A nanobody against a Pseudomonas aeruginosa acyl-CoA dehydrogenase family protein

A glutamine sits in the middle of this site, on a helix that carries both hydrophobic and charged side chains. Nearby, another helix ends in a glutamate and an alanine and gives way to glycine-rich loops. The target is an acyl-CoA dehydrogenase family protein from Pseudomonas aeruginosa, possibly just one domain of it, and the binder is a nanobody of 125 residues.

Target sequence: MDFNLDDSQKKLARQIAETCRERLPERPTAHFSPEQWAVCGEAGLLGLSIPRDYGGQGLGALSTAVAMHAFGHSCADMGLVFAAAAHQFACAMPIVEFASESLRRDLLPKMASGCCR

Starting nanobody: QVQLVESGGGSVQAGGSLRLSCVASGDTLDDYIVGWFRQAPGKEREGVAALNGVIRRPYYADSVKGRFTVSLDNAKNTVYLQMNSLKPEDTALYYCAATLQFTTRWYLERLYKYWGQGTQVTVSA

Computed backbone of the complex, before any changes:
């Protein structure tokens, strides 16, 4: 584990933690919540590495990892965090890397906002 | 706790330029999203531009894209709104505001906890 996050990465973690504290549940839920998913999309947590031209945050790999670590640390609902991770890394990033431009334009903005899985 | 003071407003003819400043004290703005909002007489206040200082991400309303630029000077703890190609429709009271939240919905006033007093911009035809 790299012990030397730069100042901007520490600040990103603080922004994520504040957002989770204010807008996400204080306790775990037993099942998927569309309302919490919408909060994640609104916050930009569903498209951290999706390029900004497609509606994502455009973060690099290290900053994305910092953001996801802060999200996982700050959110009481681990199912929500796992769903967000799968959404981004199992679904969206393959589309970023391998899909046609037409398909990227159709799907990635919806995935970043949380409207499409 | 952050206190925000706007300056740089004034009168200019259409096609002209102005640069608004939002100076902060009490905390550093590179921890925040800093938003610029405006309210024309008889209209609702609306988001104009914002900058997430942490990830260096600017946002713009469609009505100002290509004409306005938001930037941050960390040394002066100041966010600027450079307004070029001004139109009479840009006439409004301009406010800066700050939030610690990570969000893509930069235009939602209710997310912003800290507000300046506003500076008047008037664009004559």
């Amino acid at each position: 584990m790299d012990f030397n996050l730069d100042d901007s990465q520490k600040k990103l973690a603080r922004q994520i933690a504040e957002t989770c504290r204010e807008r996400l549940p204080e306790r775990p839920t037993a099942h998927f919540s569309p309302e919490q998913w919408a909060v994640c999309g609104e916050a930009g947590l569903l498209g951290l590495s999706i390029p900004r031209d497609y509606g994502g945050q455009g973060l690099g790999a290290l900053s994305t990892a910092v953001a996801m670590h802060a999200f996982g640390h700050s959110c009481a609902d681990m199912g929500l965090v796992f769903a967000a991770a799968a959404h981004q890394f199992a679904c969206a990033m393959p589309i970023v890397e391998f899909a046609s431009e037409s398909l990227r334009r159709d799907l990635l903005p919806k995935m970043a906002s949380g409207c499409c899985r | 706790q952050v206190q925000l003071v706007e300056s740089g407003g004034g009168s200019v003819q259409a096609g002209g330029s102005l640069r608004l400043s939002c100076v902060a004290s009490g905390d550093t703005l590179d921890d925040y999203i800093v938003g610029w909002f405006r309210q024309a007489p008889g209209k609702e206040r609306e988001g104009v531009a914002a900058l997430n200082g942490v990830i260096r991400r600017p946002y713009y309303a469609d009505s100002v894209k290509g004409r306005f630029t938001v930037s941050l000077d960390n040394a002066k703890n100041t966010v600027y709104l450079q307004m070029n190609s001004l139109k009479p429709e840009d006439t409004a009271l301009y406010y800066c505001a700050a939030t610690l939240q990570f969000t893509t919905r930069w235009y939602l006033e209710r997310l912003y906890k800290y507000w300046g007093q506003g500076t008047q911009v008037t664009v004559s035809a």

Numbering is sequential along each chain and follows no antibody scheme. All structures and binding effects here are computed, and nothing has been measured.

In the starting model, that glutamine, target Gln15, meets all three CDRs. CDR1 lies against target Lys11, CDR2 reaches the loop around target Arg52, and CDR3 spans both helices, from target Leu12 to Arg23 and across to Glu42. Each mutant is made from the working design, meaning the best so far, and is compared with it.

1. F102W+L108I changes two CDR3 residues. Binder Phe102 nestles among target Leu12, Gln15, Ile16, Leu45, Leu48 and Gln57, with a backbone hydrogen bond to Thr19, while binder Leu108 only grazes target Glu42. The modelled interaction gets much weaker, and neither edit is kept. The mutant cannot be placed reliably on the target, so there are no new contacts to read. An indole may be too bulky for the pocket, although the two edits cannot be separated.

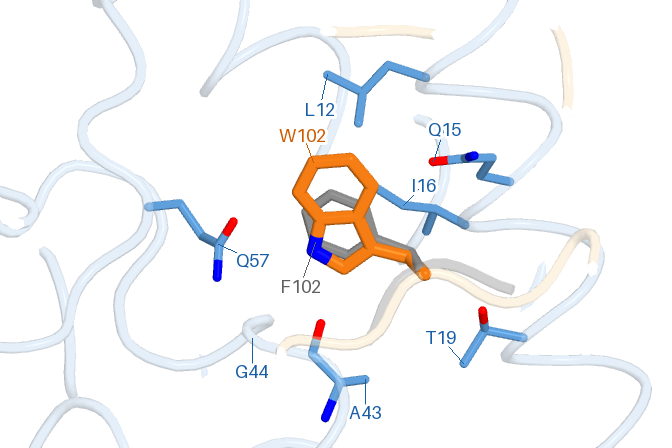
F102W is shown among target Leu12, Gln15, Ile16 and Gln57, with the old side chain gray, the new one orange and target residues blue. These views use one predicted model apiece and draw its polar contacts as dashes; the description keeps to bonds found in a majority of the models.

2. L100A shortens a CDR3 leucine that brushes target Gln15 and Glu18. The edit is predicted to be advantageous, and this mutant becomes the working design. Ala100 rests against target Glu18, binder Thr104 reaches target Gln57, and binder Leu111 meets target Arg23. In exchange, binder Asp31 loses its salt bridge to target Lys11 and its backbone hydrogen bond to Gln15, and binder Ile55 loses its backbone bond to target Arg52. Such scattered changes suggest that the smaller side chain lets the loops settle differently.

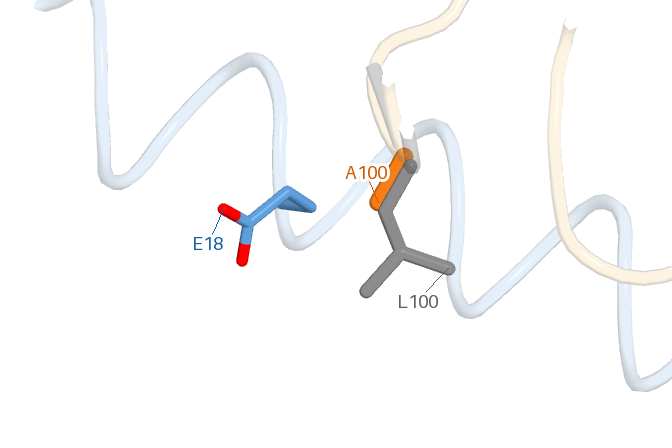
L100A is shown beside target Glu18.

3. I55F+A100N replaces the CDR2 isoleucine lying against target Leu59 and the new alanine against target Glu18. This pair is predicted to be damaging and is dropped. No dependable model of the complex emerges. Both edits add bulk, so crowding is plausible, but either could be responsible.

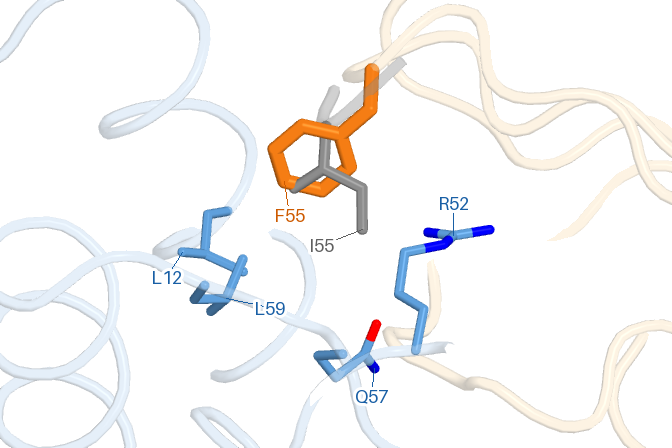
I55F is shown with target Leu12, Arg52, Gln57 and Leu59.

4. D31N neutralizes a CDR1 aspartate that now leans on target Lys11 and forms a salt bridge with Arg14. The modelled interaction gets stronger, and the edit is carried forward. Asn31 stays against Lys11 without the salt bridge, and binder Ala100 slips away from target Glu18. These contacts do not explain the gain, though they show that a design can lose a salt bridge and still improve in prediction.

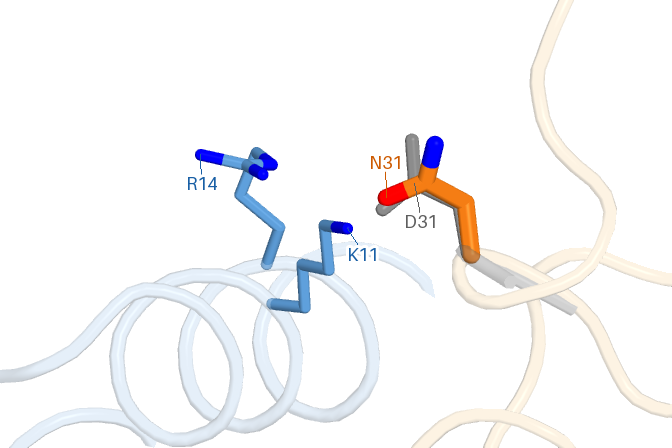
D31N is shown with target Lys11 and Arg14.

5. T103V puts a methyl in place of the hydroxyl of a CDR3 threonine that hydrogen-bonds to the backbone of target Glu42. The result is a weaker modelled interaction, so threonine stays. Val103 makes only glancing contact with target Glu42, Ala43 and Gln57. Binder Ala100 returns to target Glu18, and binder Arg105 gains a main-chain hydrogen bond with target Glu42, but in this setting these apparently fail to make up for the missing hydroxyl.

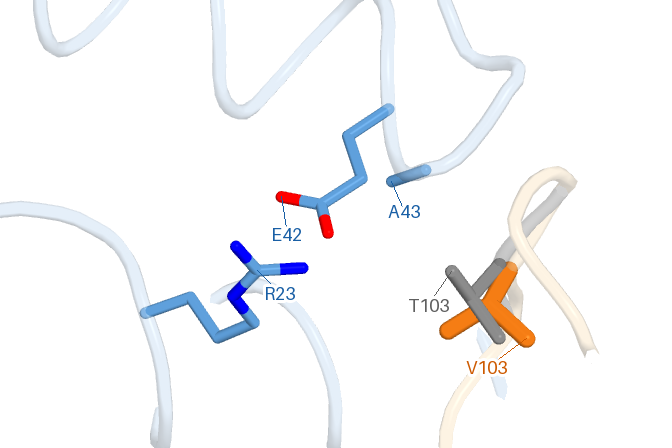
T103V is shown near target Arg23, Glu42 and Ala43.

6. F102L exchanges the CDR3 aromatic ring for a smaller, branched side chain. At this stage Phe102 contacts target Leu12, Gln15, Ile16, Ala43, Gly44, Leu45, Leu48 and Gln57. The exchange is predicted to be advantageous and joins the working design. Leu102 keeps Leu12, Gln15, Ile16 and Ala43, along with the backbone hydrogen bond to target Thr19. Beside it, binder Ala100 and Gln101 close onto target Glu18, and Gln101 also onto Thr19, while binder Ile55 leaves target Leu59. Leucine touches less of the pocket, but probably lets the neighbouring stretch of CDR3 lie closer to the helix.

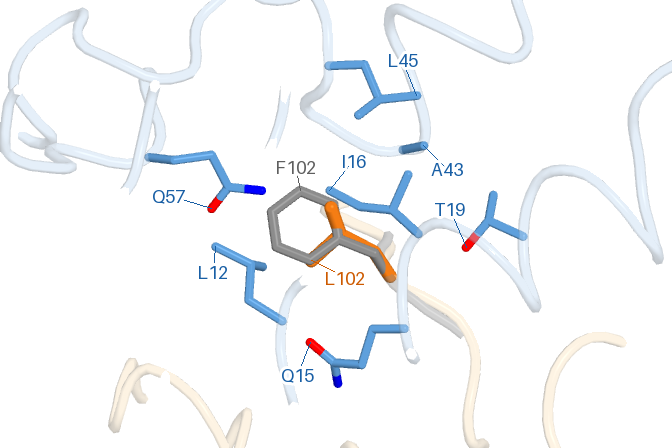
F102L is shown among target Leu12, Gln15, Ile16, Thr19 and Ala43.

7. T103I places a larger hydrophobic residue where binder Thr103 now only skims target Glu42 and Ala43. The modelled interaction becomes much weaker, and the edit is discarded. Ile103 touches the same residues just as lightly. The losses lie further along CDR3, where Leu111 leaves target Arg23 and Lys113 loses its salt bridge to target Glu22, also moving away from target Arg21. The extra bulk may shift the loop, since nothing local accounts for so large an effect.

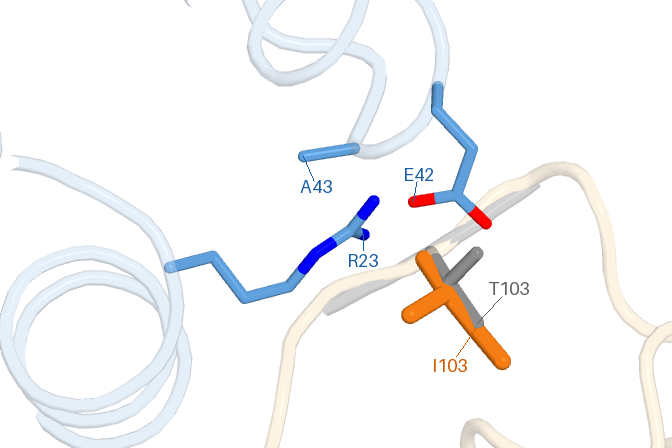
T103I is shown near target Arg23, Glu42 and Ala43.

8. R110L removes a positive charge in CDR3 that sits close to target Arg23. The edit is predicted to be tolerated, with no clear gain, and the working design keeps arginine. Leu110 finds no lasting partner on the target. Binder Ile55 recovers target Leu59, while binder Leu102 loses target Leu12. Repulsion between the arginines seems to cost little.

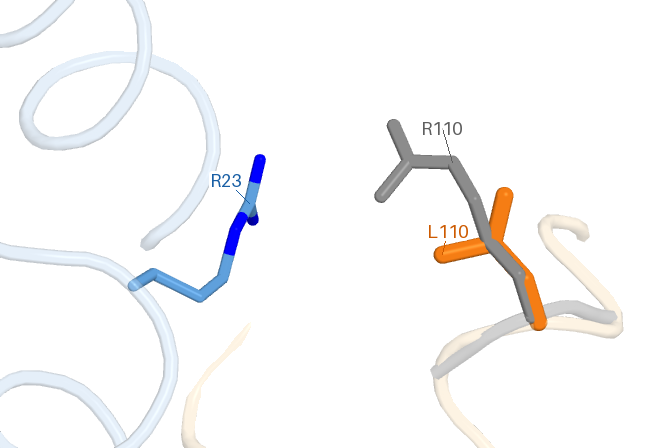
R110L is shown beside target Arg23.

9. I33V+R105S trims a CDR1 isoleucine at the fringe of target Gln15 and a CDR3 arginine that lies against target Glu42. Together they strengthen the modelled interaction, and both are kept. Val33 remains marginal, whereas Ser105 both contacts Glu42 and hydrogen-bonds to it, and binder Leu102 picks up target Leu45. A short hydroxyl side chain suits a nearby carboxylate, which makes serine the more obvious explanation, but neither edit is tested alone.

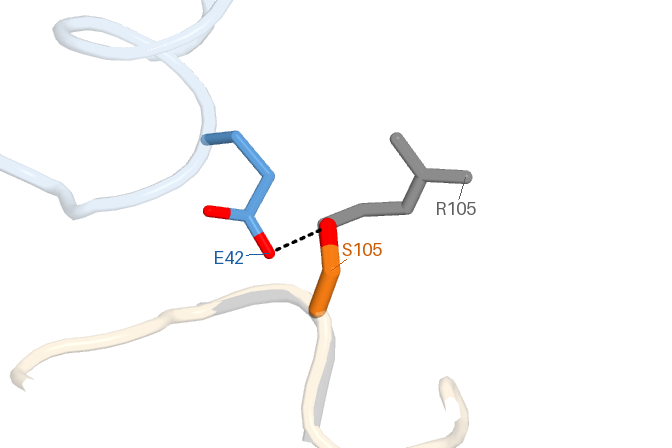
R105S is shown beside target Glu42.

10. Y32D turns a CDR1 tyrosine, in only faint contact with target Gln15, into a small acid. The modelled interaction is essentially unchanged, and the edit is not taken up. Asp32 is just as peripheral, and binder Asp30 stops resting on target Lys11. Indifference to so drastic a substitution suggests that this side chain contributes little to the interface.

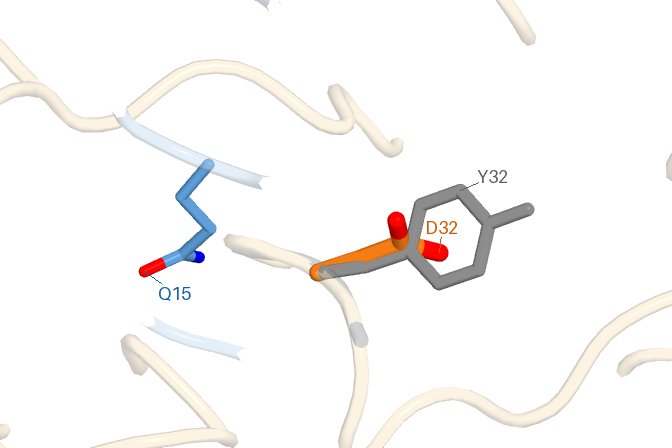
Y32D is shown beside target Gln15.

11. N31E+T104N alters CDR1 and CDR3. Binder Asn31 lies against target Lys11 and now hydrogen-bonds to Arg14, while binder Thr104 bonds to the backbone of target Glu42 through both its main chain and its hydroxyl. The pair is predicted to be tolerated but no better, so the working design stands. Glu31 keeps Lys11 and forms a salt bridge with Arg14. Asn104 retains the main-chain bond, settles on target Gly44 and hydrogen-bonds to the backbone of target Gly55, while binder Leu102 loses target Leu12. This looks like an even trade of polar contacts, though opposing effects could also be cancelling.

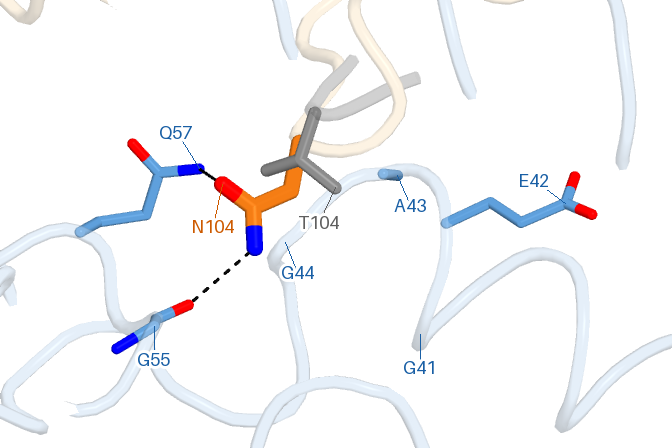
T104N is shown with target Glu42, Gly44 and Gly55.

12. N31E+R56G again replaces the asparagine facing target Lys11 and Arg14, and also removes a CDR2 arginine that hardly reaches target Arg52. The modelled interaction holds about level, and neither edit is retained. Glu31 again pairs with Arg14, and Gly56 remains at the edge of Arg52. The side chain of binder Arg56 appears dispensable here.

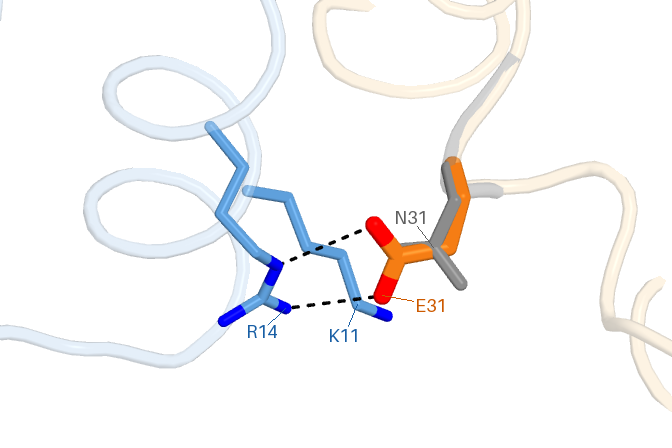
N31E is shown with target Lys11 and Arg14.

13. R56G+Q101F combines removal of that arginine near target Arg52 with an edit to binder Gln101, which lies across target Glu18, Thr19, Glu22 and Arg23. The combination is predicted to be damaging and is set aside. Gly56 has no persistent contact, and Phe101 keeps the charged neighbours but loses Thr19. Binder Ala100 leaves target Glu18, and binder Thr104 gives up its side-chain bond to target Glu42 while meeting Gly44 and Gln57. Binder Leu108 also moves against Glu42. Since R56G is tolerated alongside N31E, suspicion falls on the phenyl ring, a poor chemical match for this polar patch.

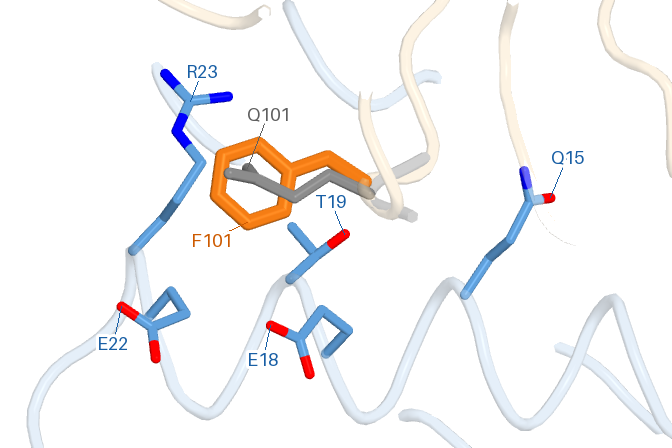
Q101F is shown against target Glu18, Thr19, Glu22 and Arg23.

14. N31E now comes alone, replacing the amide that contacts target Lys11 and hydrogen-bonds to Arg14. There is no appreciable change in the modelled interaction, and asparagine stays. Glu31 keeps Lys11 and makes the Arg14 salt bridge, while binder Asp30 ends up near the like charge of target Asp7. Because glutamate does about as well as asparagine, the earlier benefit of D31N is unlikely to come simply from removing a negative charge.

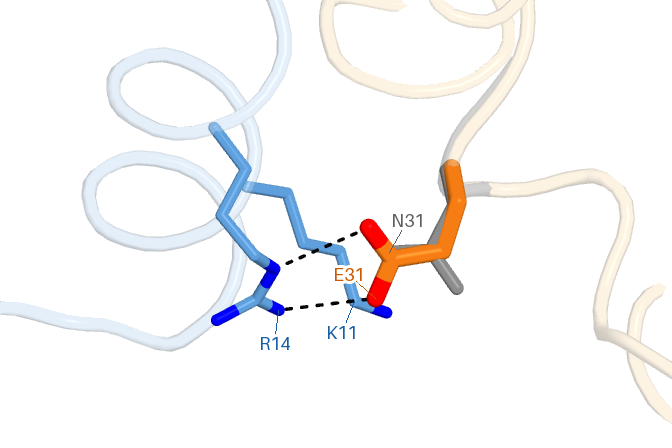
N31E is shown beside target Lys11 and Arg14.

15. T103V+T104N replaces adjacent CDR3 threonines. Thr103 currently hydrogen-bonds to target Glu42, and Thr104 holds the backbone of the same residue. The modelled interaction gets stronger, and both edits enter the working design. Val103 only brushes target Glu42, Ala43 and Gln57, while Asn104 keeps the main-chain bond to Glu42, rests on target Gly44 and bonds to the backbone of target Gly55. Binder Leu108 now contacts Glu42, and binder Arg110 forms a salt bridge with it. Packing is lost between binder Asp30 and target Lys11, and between binder Leu102 and target Leu12. Valine alone is predicted to be damaging in mutant 5, and Asn104 brings no net gain in mutant 11. Perhaps the asparagine anchors the loop so that the neighbouring hydroxyl is no longer needed, although edits adopted since mutant 5 may also matter.

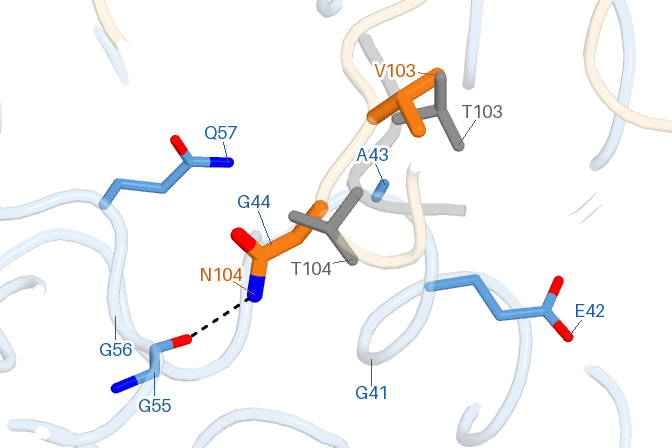
T103V+T104N is shown with target Glu42, Ala43, Gly44, Gly55 and Gln57.

16. R57Q+L102Y changes CDR2 and CDR3. Binder Arg57 lies against target Arg52 despite their shared charge and hydrogen-bonds to the backbone of target Gly56. Binder Leu102 sits among target Gln15, Ile16, Ala43 and Leu45, with backbone bonds to Gln15 and Thr19. The mutant is predicted to be severely damaging and is rejected. Tyr102 keeps those bonds, trades Leu45 for target Leu12 and hydrogen-bonds to target Gln57. The binder's new Gln57 still touches Arg52 but loses Gly56, binder Ile55 lets go of target Arg52 and Leu59, and binder Asn104 loses target Gly55 while meeting Ala43. The hold on the target's loop thus loosens, possibly through tyrosine's bulk, the missing arginine, or both.

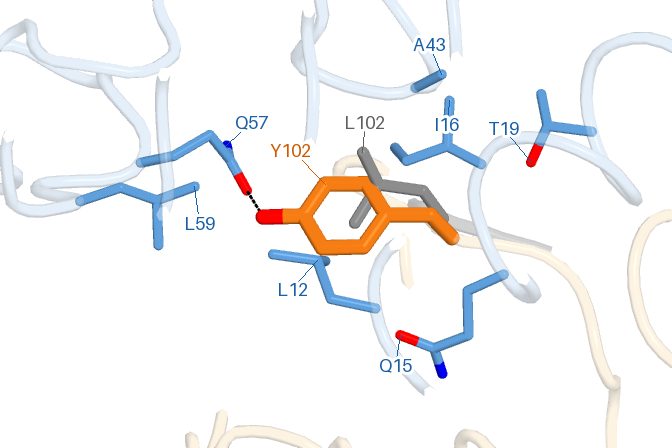
L102Y is shown among target Leu12, Gln15, Ile16, Ala43 and Gln57.

17. Q101R+L111V edits the CDR3 glutamine spanning target Glu18, Thr19, Glu22 and Arg23, and the CDR3 leucine resting on Arg23. A much weaker modelled interaction follows, and neither edit is kept. Arg101 covers the same residues and forms a salt bridge with Glu22, but brings its charge close to Arg23. Val111 makes no sustained contact, and binder Leu108 leaves target Glu42, although binder Leu102 regains target Leu12. Repulsion and lost packing at Arg23 are both plausible causes, and this mutant cannot distinguish them.

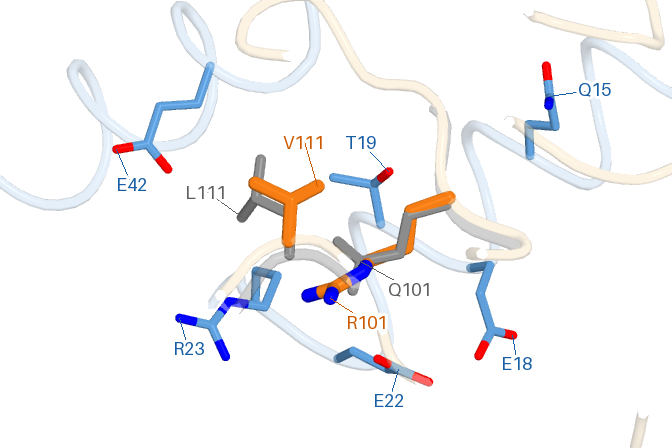
Q101R+L111V is shown with target Glu18, Thr19, Glu22, Arg23 and Glu42.

The best design overall is mutant 15, which carries D31N+I33V+L100A+F102L+T103V+T104N+R105S. Its modelled interaction is much stronger than that of the starting nanobody, and its interface is predicted with confidence.

Final nanobody: QVQLVESGGGSVQAGGSLRLSCVASGDTLDNYVVGWFRQAPGKEREGVAALNGVIRRPYYADSVKGRFTVSLDNAKNTVYLQMNSLKPEDTALYYCAATAQLVNSWYLERLYKYWGQGTQVTVSA

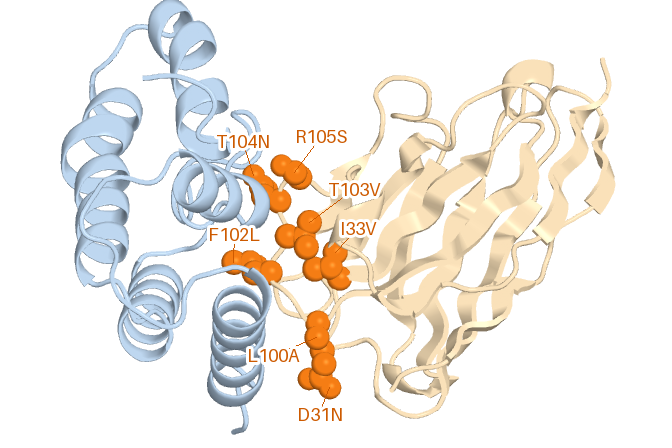
The whole final complex is shown with the target pale blue, the binder pale orange and the side chains that differ from the start as orange spheres.

The predictions favor an interface built mainly on CDR3. Binder position 102 does best with a medium-sized hydrophobic residue, leucine, against target Gln15, Ile16, Ala43 and Leu45, with its backbone bonded to the helix. Next to it, the models prefer a small alanine at 100 and a neutral, polar glutamine at 101. Around target Glu42 they favor binder Val103 and Asn104 as a pair, with the amide reaching the backbone of target Gly55. Binder Ser105, Leu108 and Arg110 surround that glutamate, and binder Leu111 covers target Arg23.

In CDR2, the favored design keeps Ile55 and Arg57 on the target loop from Arg52 to Leu59. Binder Asn52 and Val54 contact target Gln15, though no mutant tests them. CDR1 is more permissive, with asparagine or glutamate at 31 serving about equally beside target Lys11.

The predictions argue against aromatic residues at binder position 102, isoleucine at 103, and valine at 103 without its accompanying edits. On the evidence of paired edits only, they also discourage phenylalanine or arginine at 101, added bulk at 55, and shortening 57 or 111. Throughout, they reward side chains that appear to let CDR3 lie close to the target more consistently than they reward an added salt bridge.